# Mutating a nanobody against a cysteine hydrolase

The surface this nanobody covers, on a cysteine hydrolase from Alphaproteobacteria, consists of loops and a neighboring helix. The loops present acidic side chains, a tyrosine and glycine backbone, while the helix offers an arginine and a small nonpolar patch.

Target sequence: MNNINAAPSAHDNTALKLLHETRSALLVVDMQVDFCSADGYVASLGLNPAPCRDIVPSLLEFIDGARSNEIPVLWVLANYDDALVPPTFLRRKREAGIDRDCCIPGTDGFEPYGVSPAEGEHQFIKHSYSAFTNPEFEKHLRSTNIETLVFAGVQTNVCIEATLRDAYNRGFHVVVAEDCVASHSPLLHESTLQNVRVLLGNVAPAIDIQSAWQKNIQTHKKEA

Starting nanobody: EVQVVESGGGLVQPGGSLRLSCAASGFTSGFKILSIGWYRQAPGNQHERVAIINENGRAFYPDSVKGRFTISRDNAKNTGYLQMNSLKSEDTAVYYCATEIIITPKEVLDYWGQGTQVTVSS

The predicted pose of the binder on its target:
């Protein structure tokens, strides 16, 4: 049994070893105008979207790195239409007095923000926090033999956390790219990362994850 | 220094047309324009966004101008355009261009122009 109170060292590369040994995919979650833009839904609630906006440059680099190393890039997009969200979601929205809709297809708010799917990259629409509420997502992971999910996007403590906990419980390895996830709440962001480090998987800088992907490709080519 | 400069405002009769331009300049290295938007403000009112175009070329408009206003962008010139047709007296306002730009690997910044007056009057 792993010691759940042990903190990794500053140079712990456990995620690098895992990524060398397993087939991984990069999962980009909810990088949409409504979550990240000053004119979007999150900002309209009086919350600060800037941390989510500010990961875009790092995330652009990280996605390019995944593509260059032939790592599948999978996209999760929210559609929180009142007709499609669970009754519990709708009840909480009403109790909070929220009139504005989030992430409606055909509006600016739904559109990808700063990063976009490339041709051939799979996209999964969700109507709640976890991507696993879309059953096609797990089907795709299984049919393509993906063993490890590398998480990027927003919000760390909401859709990222909900999805990574489902991934763990379904037997997927979890890696979080710590500089490519964000939340309007720095406290809740850090709380999620601490829980992942202790119980659920690995947290690493995007550059270290890219290094692991590069070594995997080079090792495979030499053996062939 | 990054600058955003509007042009093309003026006085026009109801039913007339104007074309506004929004030129962004002053970039020294690695940048990407995420969005170009047009906002307007009449005296005593809050800003209203009347058009936005994203990096993928998709444009969005409120009902108040849909069908009359068209936004476009020329990425090679770092310039956005707002074609305003069938103008009404209610369109009288100062029009501002705003851009959202990645500059250097670590910054996403907003740039606003100083505004251009559009007056629709018989």

All structures and changes in binding described here are computational predictions, not observations. Numbering runs sequentially along each chain, without an antibody scheme.

Initially, the binder's CDR1 loop rests on target Tyr113 and Gly114, CDR2 meets target Glu111 and its neighbors, and CDR3 reaches target Arg53. Binder framework residue Arg49 pairs with target Asp39 and Asp108. Each design mutates the running best, which begins as this nanobody.

## Lysine 32 to arginine, lysine 106 to histidine

Predicted binding for this variant shows a large loss relative to the running best. The lysines only graze the target, and the variant cannot be placed reliably. Such sparse contacts do not explain the loss.

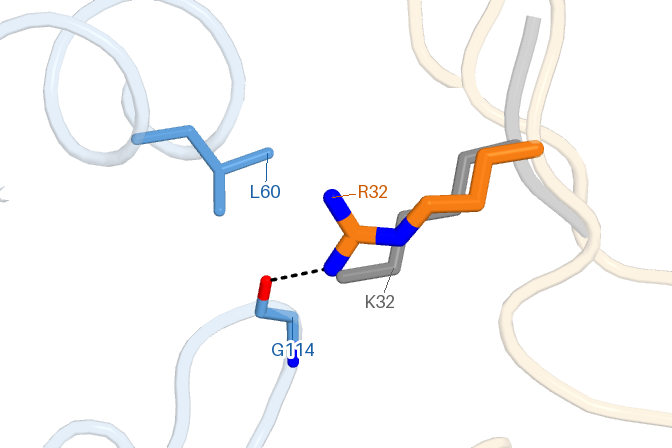
Lysine 32 to arginine, with the old side chain gray, the new one orange, and target Leu60 and Gly114 blue. Each close-up shows one of several predicted models, with close polar atoms joined by dashes; the discussion ignores those that don't recur across predictions.

## Arginine 58 to histidine, glutamate 100 to lysine

These changes sharply decrease predicted affinity. Binder Arg58 and Glu100 originally form salt bridges with target Glu111 and Arg53, respectively. No dependable pose emerges afterward, but reversing a charge beside target Arg53 plausibly causes repulsion.

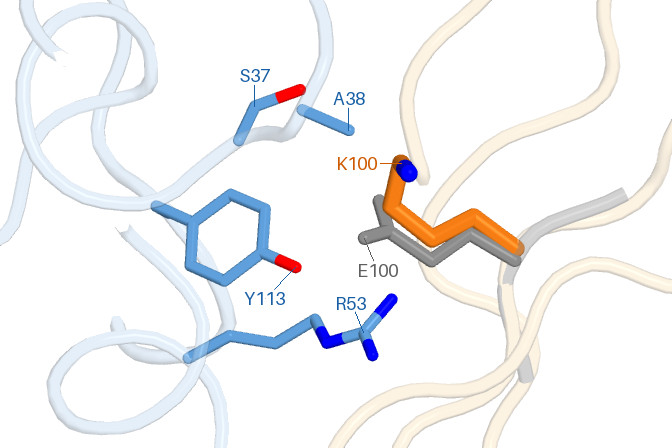
Glutamate 100 to lysine, overlaid on the earlier pose, near target Arg53 and Tyr113.

## Proline 105 to valine, aspartate 110 to tyrosine

This variant's modelled binding falls far below the running best, and its placement is uncertain. Binder Pro105 hardly meets the target but may shape CDR3, while tyrosine cannot reproduce binder Asp110's salt bridge to target Arg53.

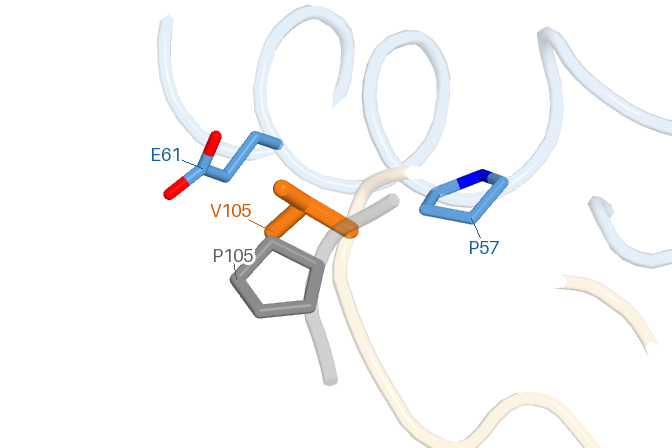
Proline 105 to valine, overlaid on the earlier pose, near target Pro57 and Glu61.

## Serine 35 to arginine, arginine 58 to lysine

With these mutations, the complex is predicted to form more readily, and both carry forward. Binder Ser35 has no lasting contact, whereas arginine lies against target Val33 and Tyr113 and forms a salt bridge with target Asp108. Lysine at 58 preserves the pairing with target Glu111.

Elsewhere, binder Glu100 gains a hydrogen bond to target Ser37, and binder Asn54 loses one to target Glu111. A long, positive side chain reaching an acidic loop is the likeliest benefit, though neither mutation is tested alone.

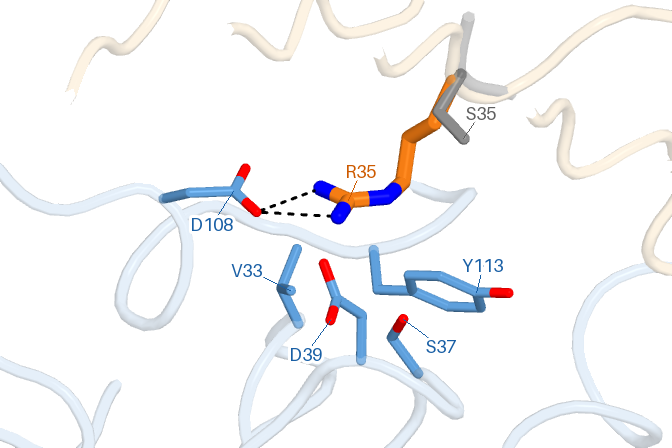
Serine 35 to arginine, with target Val33, Asp108 and Tyr113.

## Phenylalanine 60 to tyrosine, valine 108 to aspartate

Relative to the running best, computed affinity is greatly lowered. The tyrosine keeps the old ring's contacts and adds a hydrogen bond to target Glu111. The aspartate, however, loses valine's packing against target Arg53 and Pro57 and its backbone hydrogen bond to that arginine. This loss may outweigh the new bond.

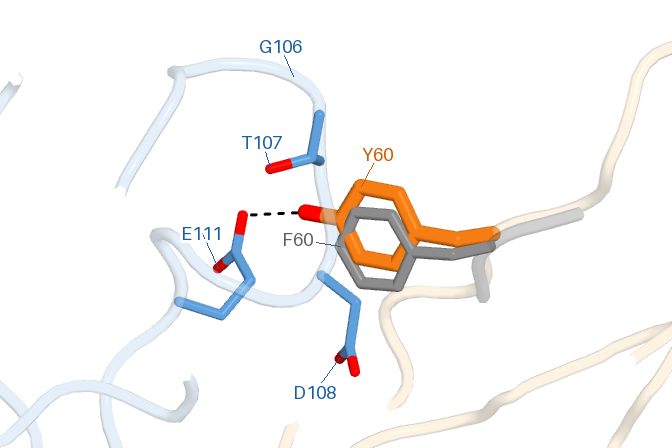
Phenylalanine 60 to tyrosine, with target Gly106, Thr107, Asp108 and Glu111.

## Lysine 58 to leucine, aspartate 110 to tyrosine

Against the running best, this design is predicted to be weaker. Leucine still touches target Glu111 but cannot pair with its charge, and tyrosine trades the salt bridge to target Arg53 for a brush with target Asp39. The missing charge pairs probably account for the decline.

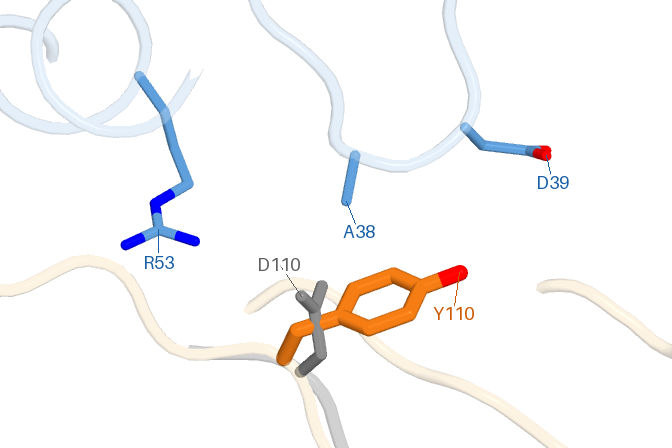
Aspartate 110 to tyrosine, with target Ala38, Asp39 and Arg53.

## Arginine 35 to glycine, phenylalanine 60 to tyrosine

The result for this pair is a large loss in predicted binding, with no trustworthy pose. Glycine removes the side chain that reaches target Asp108 and may loosen the backbone. Tyrosine at binder position 60 again accompanies a loss, so it may contribute too.

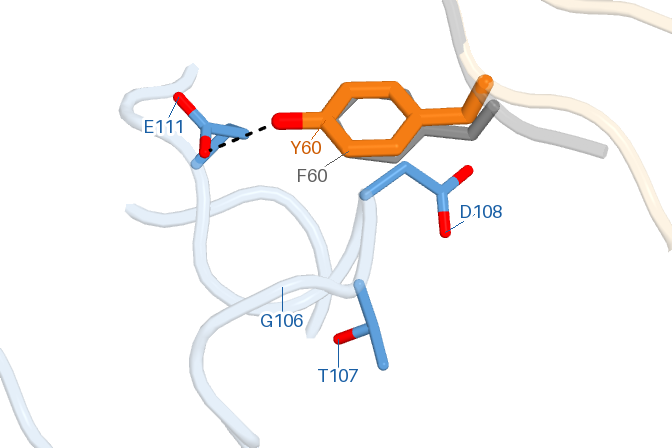
Phenylalanine 60 to tyrosine, beside target Thr107, Asp108 and Glu111.

## Glutamate 100 to leucine, aspartate 110 to glutamate

These changes greatly decrease modelled affinity and leave the pose unresolved. Leucine cannot make binder Glu100's hydrogen bonds to target Ser37 and Tyr113. Glutamate at 110 keeps the charge, but its extra length may fit target Arg53 poorly.

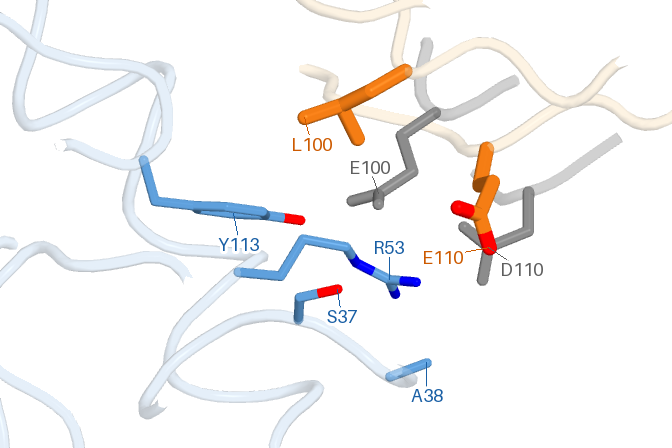
Glutamate 100 to leucine and aspartate 110 to glutamate, with target Ser37, Arg53 and Tyr113.

## Leucine 34 to threonine, arginine 35 to lysine

In predicted binding, this variant badly underperforms the running best. Its contacts cannot be assigned reliably. Threonine offers less nonpolar surface to target Tyr113 and Gly114, and lysine, though positive, lacks the flat guanidinium group that may let arginine both pack and pair with target Asp108.

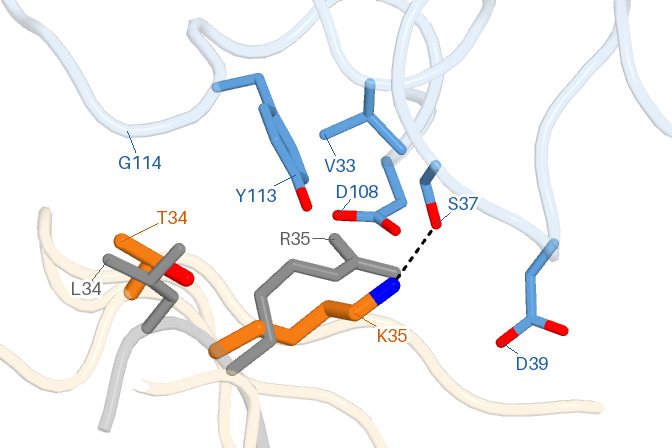
Leucine 34 to threonine and arginine 35 to lysine, with target Asp108, Tyr113 and Gly114.

## Glutamate 55 to phenylalanine, glutamate 107 to lysine

After these mutations, the complex is expected to form more readily, and the design becomes the running best. Binder Glu55 only skims target Gly114 and Val115, whereas phenylalanine settles against them. Glycine leaves its backbone accessible, which can suit a flat ring.

Binder Lys107 lightly touches target Asp54 and Pro57, and binder Val108 gains a backbone hydrogen bond to that aspartate. Better packing and better charge matching could both contribute.

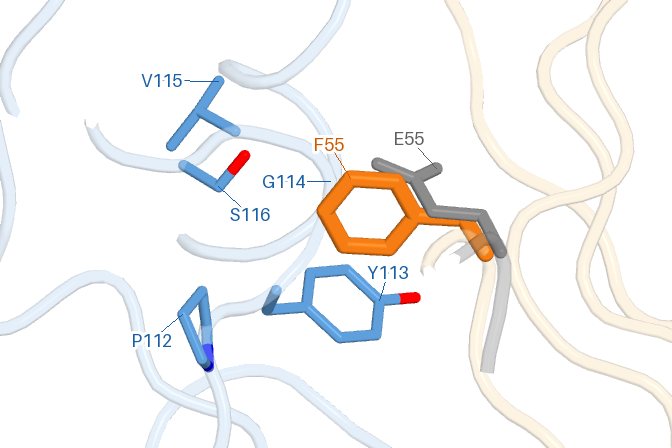
Glutamate 55 to phenylalanine, with target Gly114, Val115 and Ser116.

## Phenylalanine 60 to valine, aspartate 110 to asparagine

Here computed affinity is lowered steeply, and no convincing complex emerges. Valine is probably too small to cover target Thr107, Asp108 and Glu111 as the ring does, and neutral asparagine cannot form a salt bridge with target Arg53.

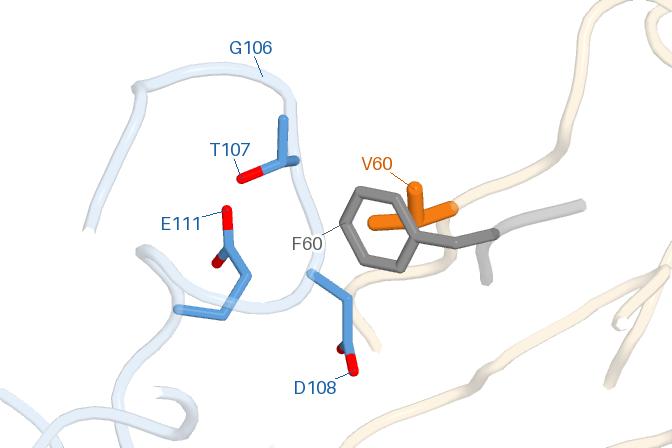
Phenylalanine 60 to valine, with target Thr107, Asp108 and Glu111.

## Isoleucine 102 to threonine, aspartate 110 to alanine

Compared with the running best, predicted binding is much weaker. Threonine keeps isoleucine's contact with target Pro57, but alanine gives up the salt bridge to target Arg53, making it the likelier cause. Binder Leu34 also loses its packing against target Gly114.

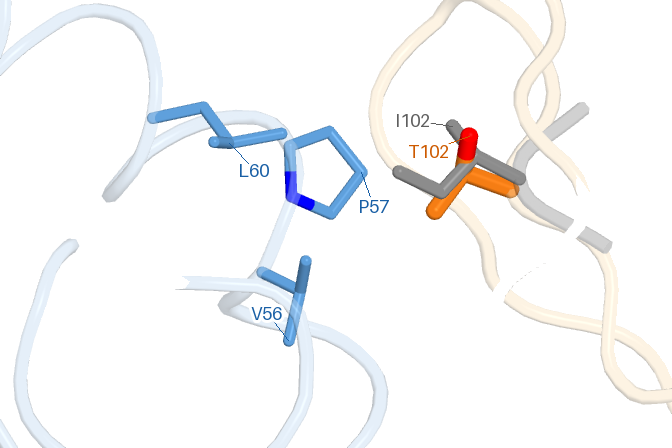
Isoleucine 102 to threonine, with target Val56, Pro57 and Leu60.

## Arginine 35 to tryptophan, aspartate 110 to tyrosine

Modelled binding for this variant shows a large loss, without a settled pose. Bulky neutral rings replace the charged partners of target Asp108 and Arg53, so lost attraction and crowding are both plausible.

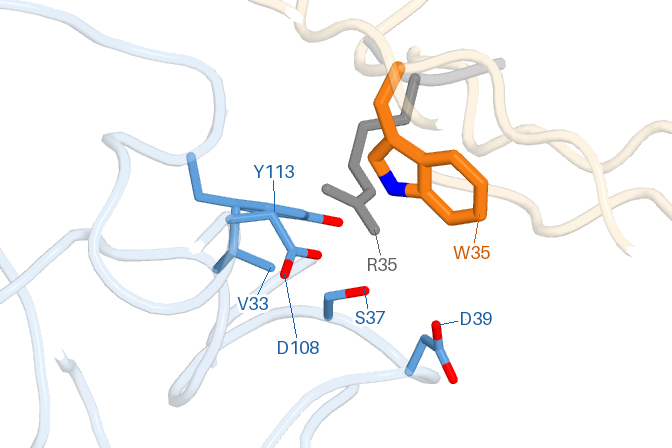
Arginine 35 to tryptophan, with target Val33, Asp108 and Tyr113.

## Leucine 34 to glycine, phenylalanine 55 to methionine

These changes decrease predicted affinity. Glycine loses leucine's contacts with target Tyr113 and Gly114, while methionine retains target Gly114 but not Val115. Binder Arg35 also stops packing against target Tyr113. Thinner coverage of this loop probably outweighs the contacts gained elsewhere.

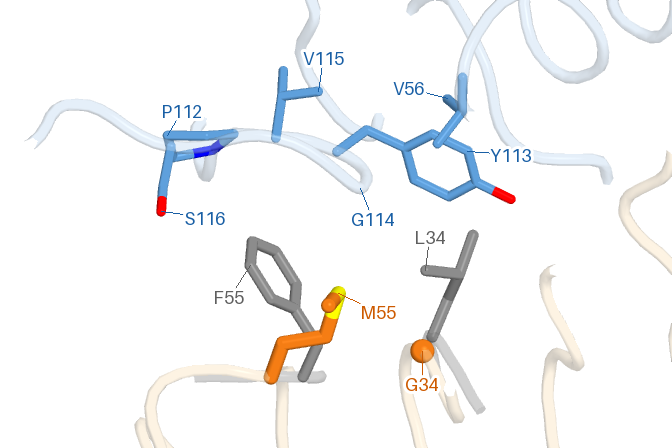
Leucine 34 to glycine and phenylalanine 55 to methionine, with target Tyr113, Gly114 and Val115.

## Phenylalanine 55 to leucine, aspartate 110 to threonine

This variant's computed binding trails the running best. Leucine merely grazes target Gly114, suggesting that hydrophobicity alone does not replace the ring. Threonine also loses the salt bridge to target Arg53, so the two costs cannot be separated.

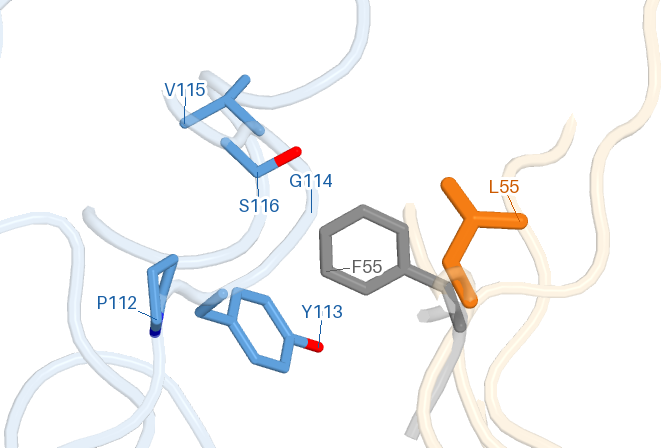
Phenylalanine 55 to leucine, with target Gly114 and Val115.

## Arginine 35 to asparagine, valine 108 to aspartate

With this pair, the complex is predicted to form far less readily, and its geometry is uncertain. Asparagine lacks the reach and charge that arginine offers target Asp108. The aspartate may disturb the packing and backbone hydrogen bonds that binder Val108 makes around target Arg53 and Asp54.

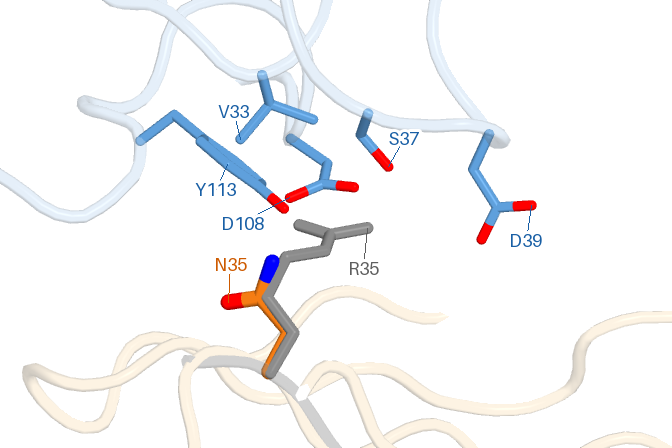
Arginine 35 to asparagine, overlaid on the earlier pose, near target Val33, Asp108 and Tyr113.

## Isoleucine 103 to valine, leucine 109 to alanine

Relative to the running best, predicted affinity is raised, and both mutations are kept. Before and after, binder position 103 makes no persistent contact and position 109 only brushes target Arg53. The contacts do not explain this gain.

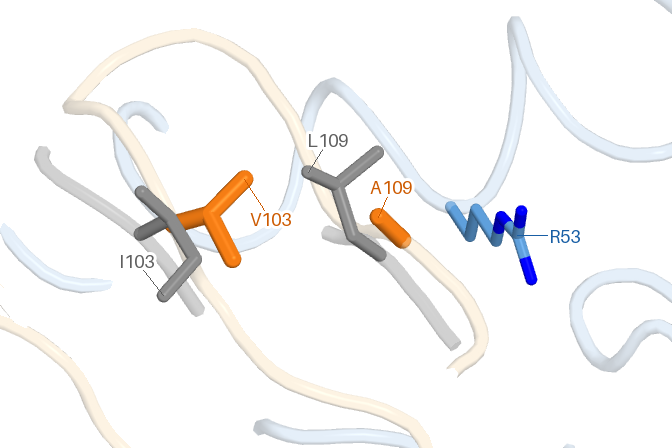
Isoleucine 103 to valine and leucine 109 to alanine, with target Arg53.

## The resulting nanobody

The overall best design: EVQVVESGGGLVQPGGSLRLSCAASGFTSGFKILRIGWYRQAPGNQHERVAIINFNGKAFYPDSVKGRFTISRDNAKNTGYLQMNSLKSEDTAVYYCATEIIVTPKKVADYWGQGTQVTVSS

It carries Arg35, Phe55, Lys58, Val103, Lys107 and Ala109. Its predicted binding is far better than the starting nanobody's, and its interface is modelled with confidence.

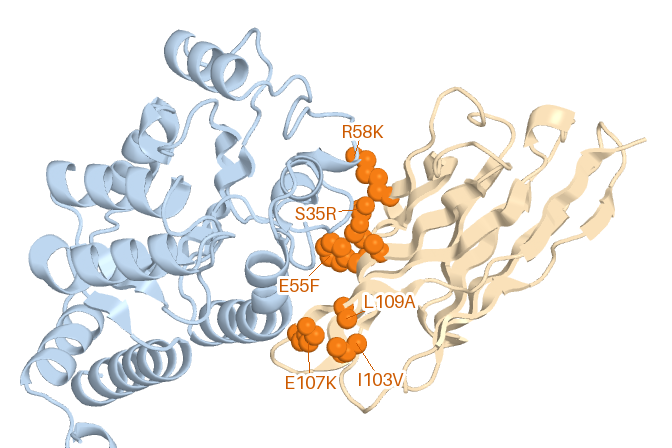
The whole final complex, with the target pale blue, the binder pale orange and the mutated side chains as orange spheres.

## What this target wants

The predictions favor positive side chains facing the acidic loops: binder Arg35 at target Asp108, binder Lys58 at target Glu111, and the never-mutated binder Arg49 at target Asp39 and Asp108. In CDR3 they favor acids, with binder Asp110 pairing with target Arg53 and binder Glu100 hydrogen bonding to target Ser37 and Tyr113.

Around these charges, they favor nonpolar packing. Binder Leu34 and Phe55 cover the loop around target Gly114, binder Phe60 lies over target Thr107, Asp108 and Glu111, and binder Ile102 and Val108 meet the helix.

They argue against replacing binder Arg35, Glu100 or Asp110, shrinking the side chains at binder positions 34, 55 and 60, or putting an acid at 108. Because every design changes two residues, each preference remains an inference, best supported where it recurs, as for binder Arg35 and Asp110.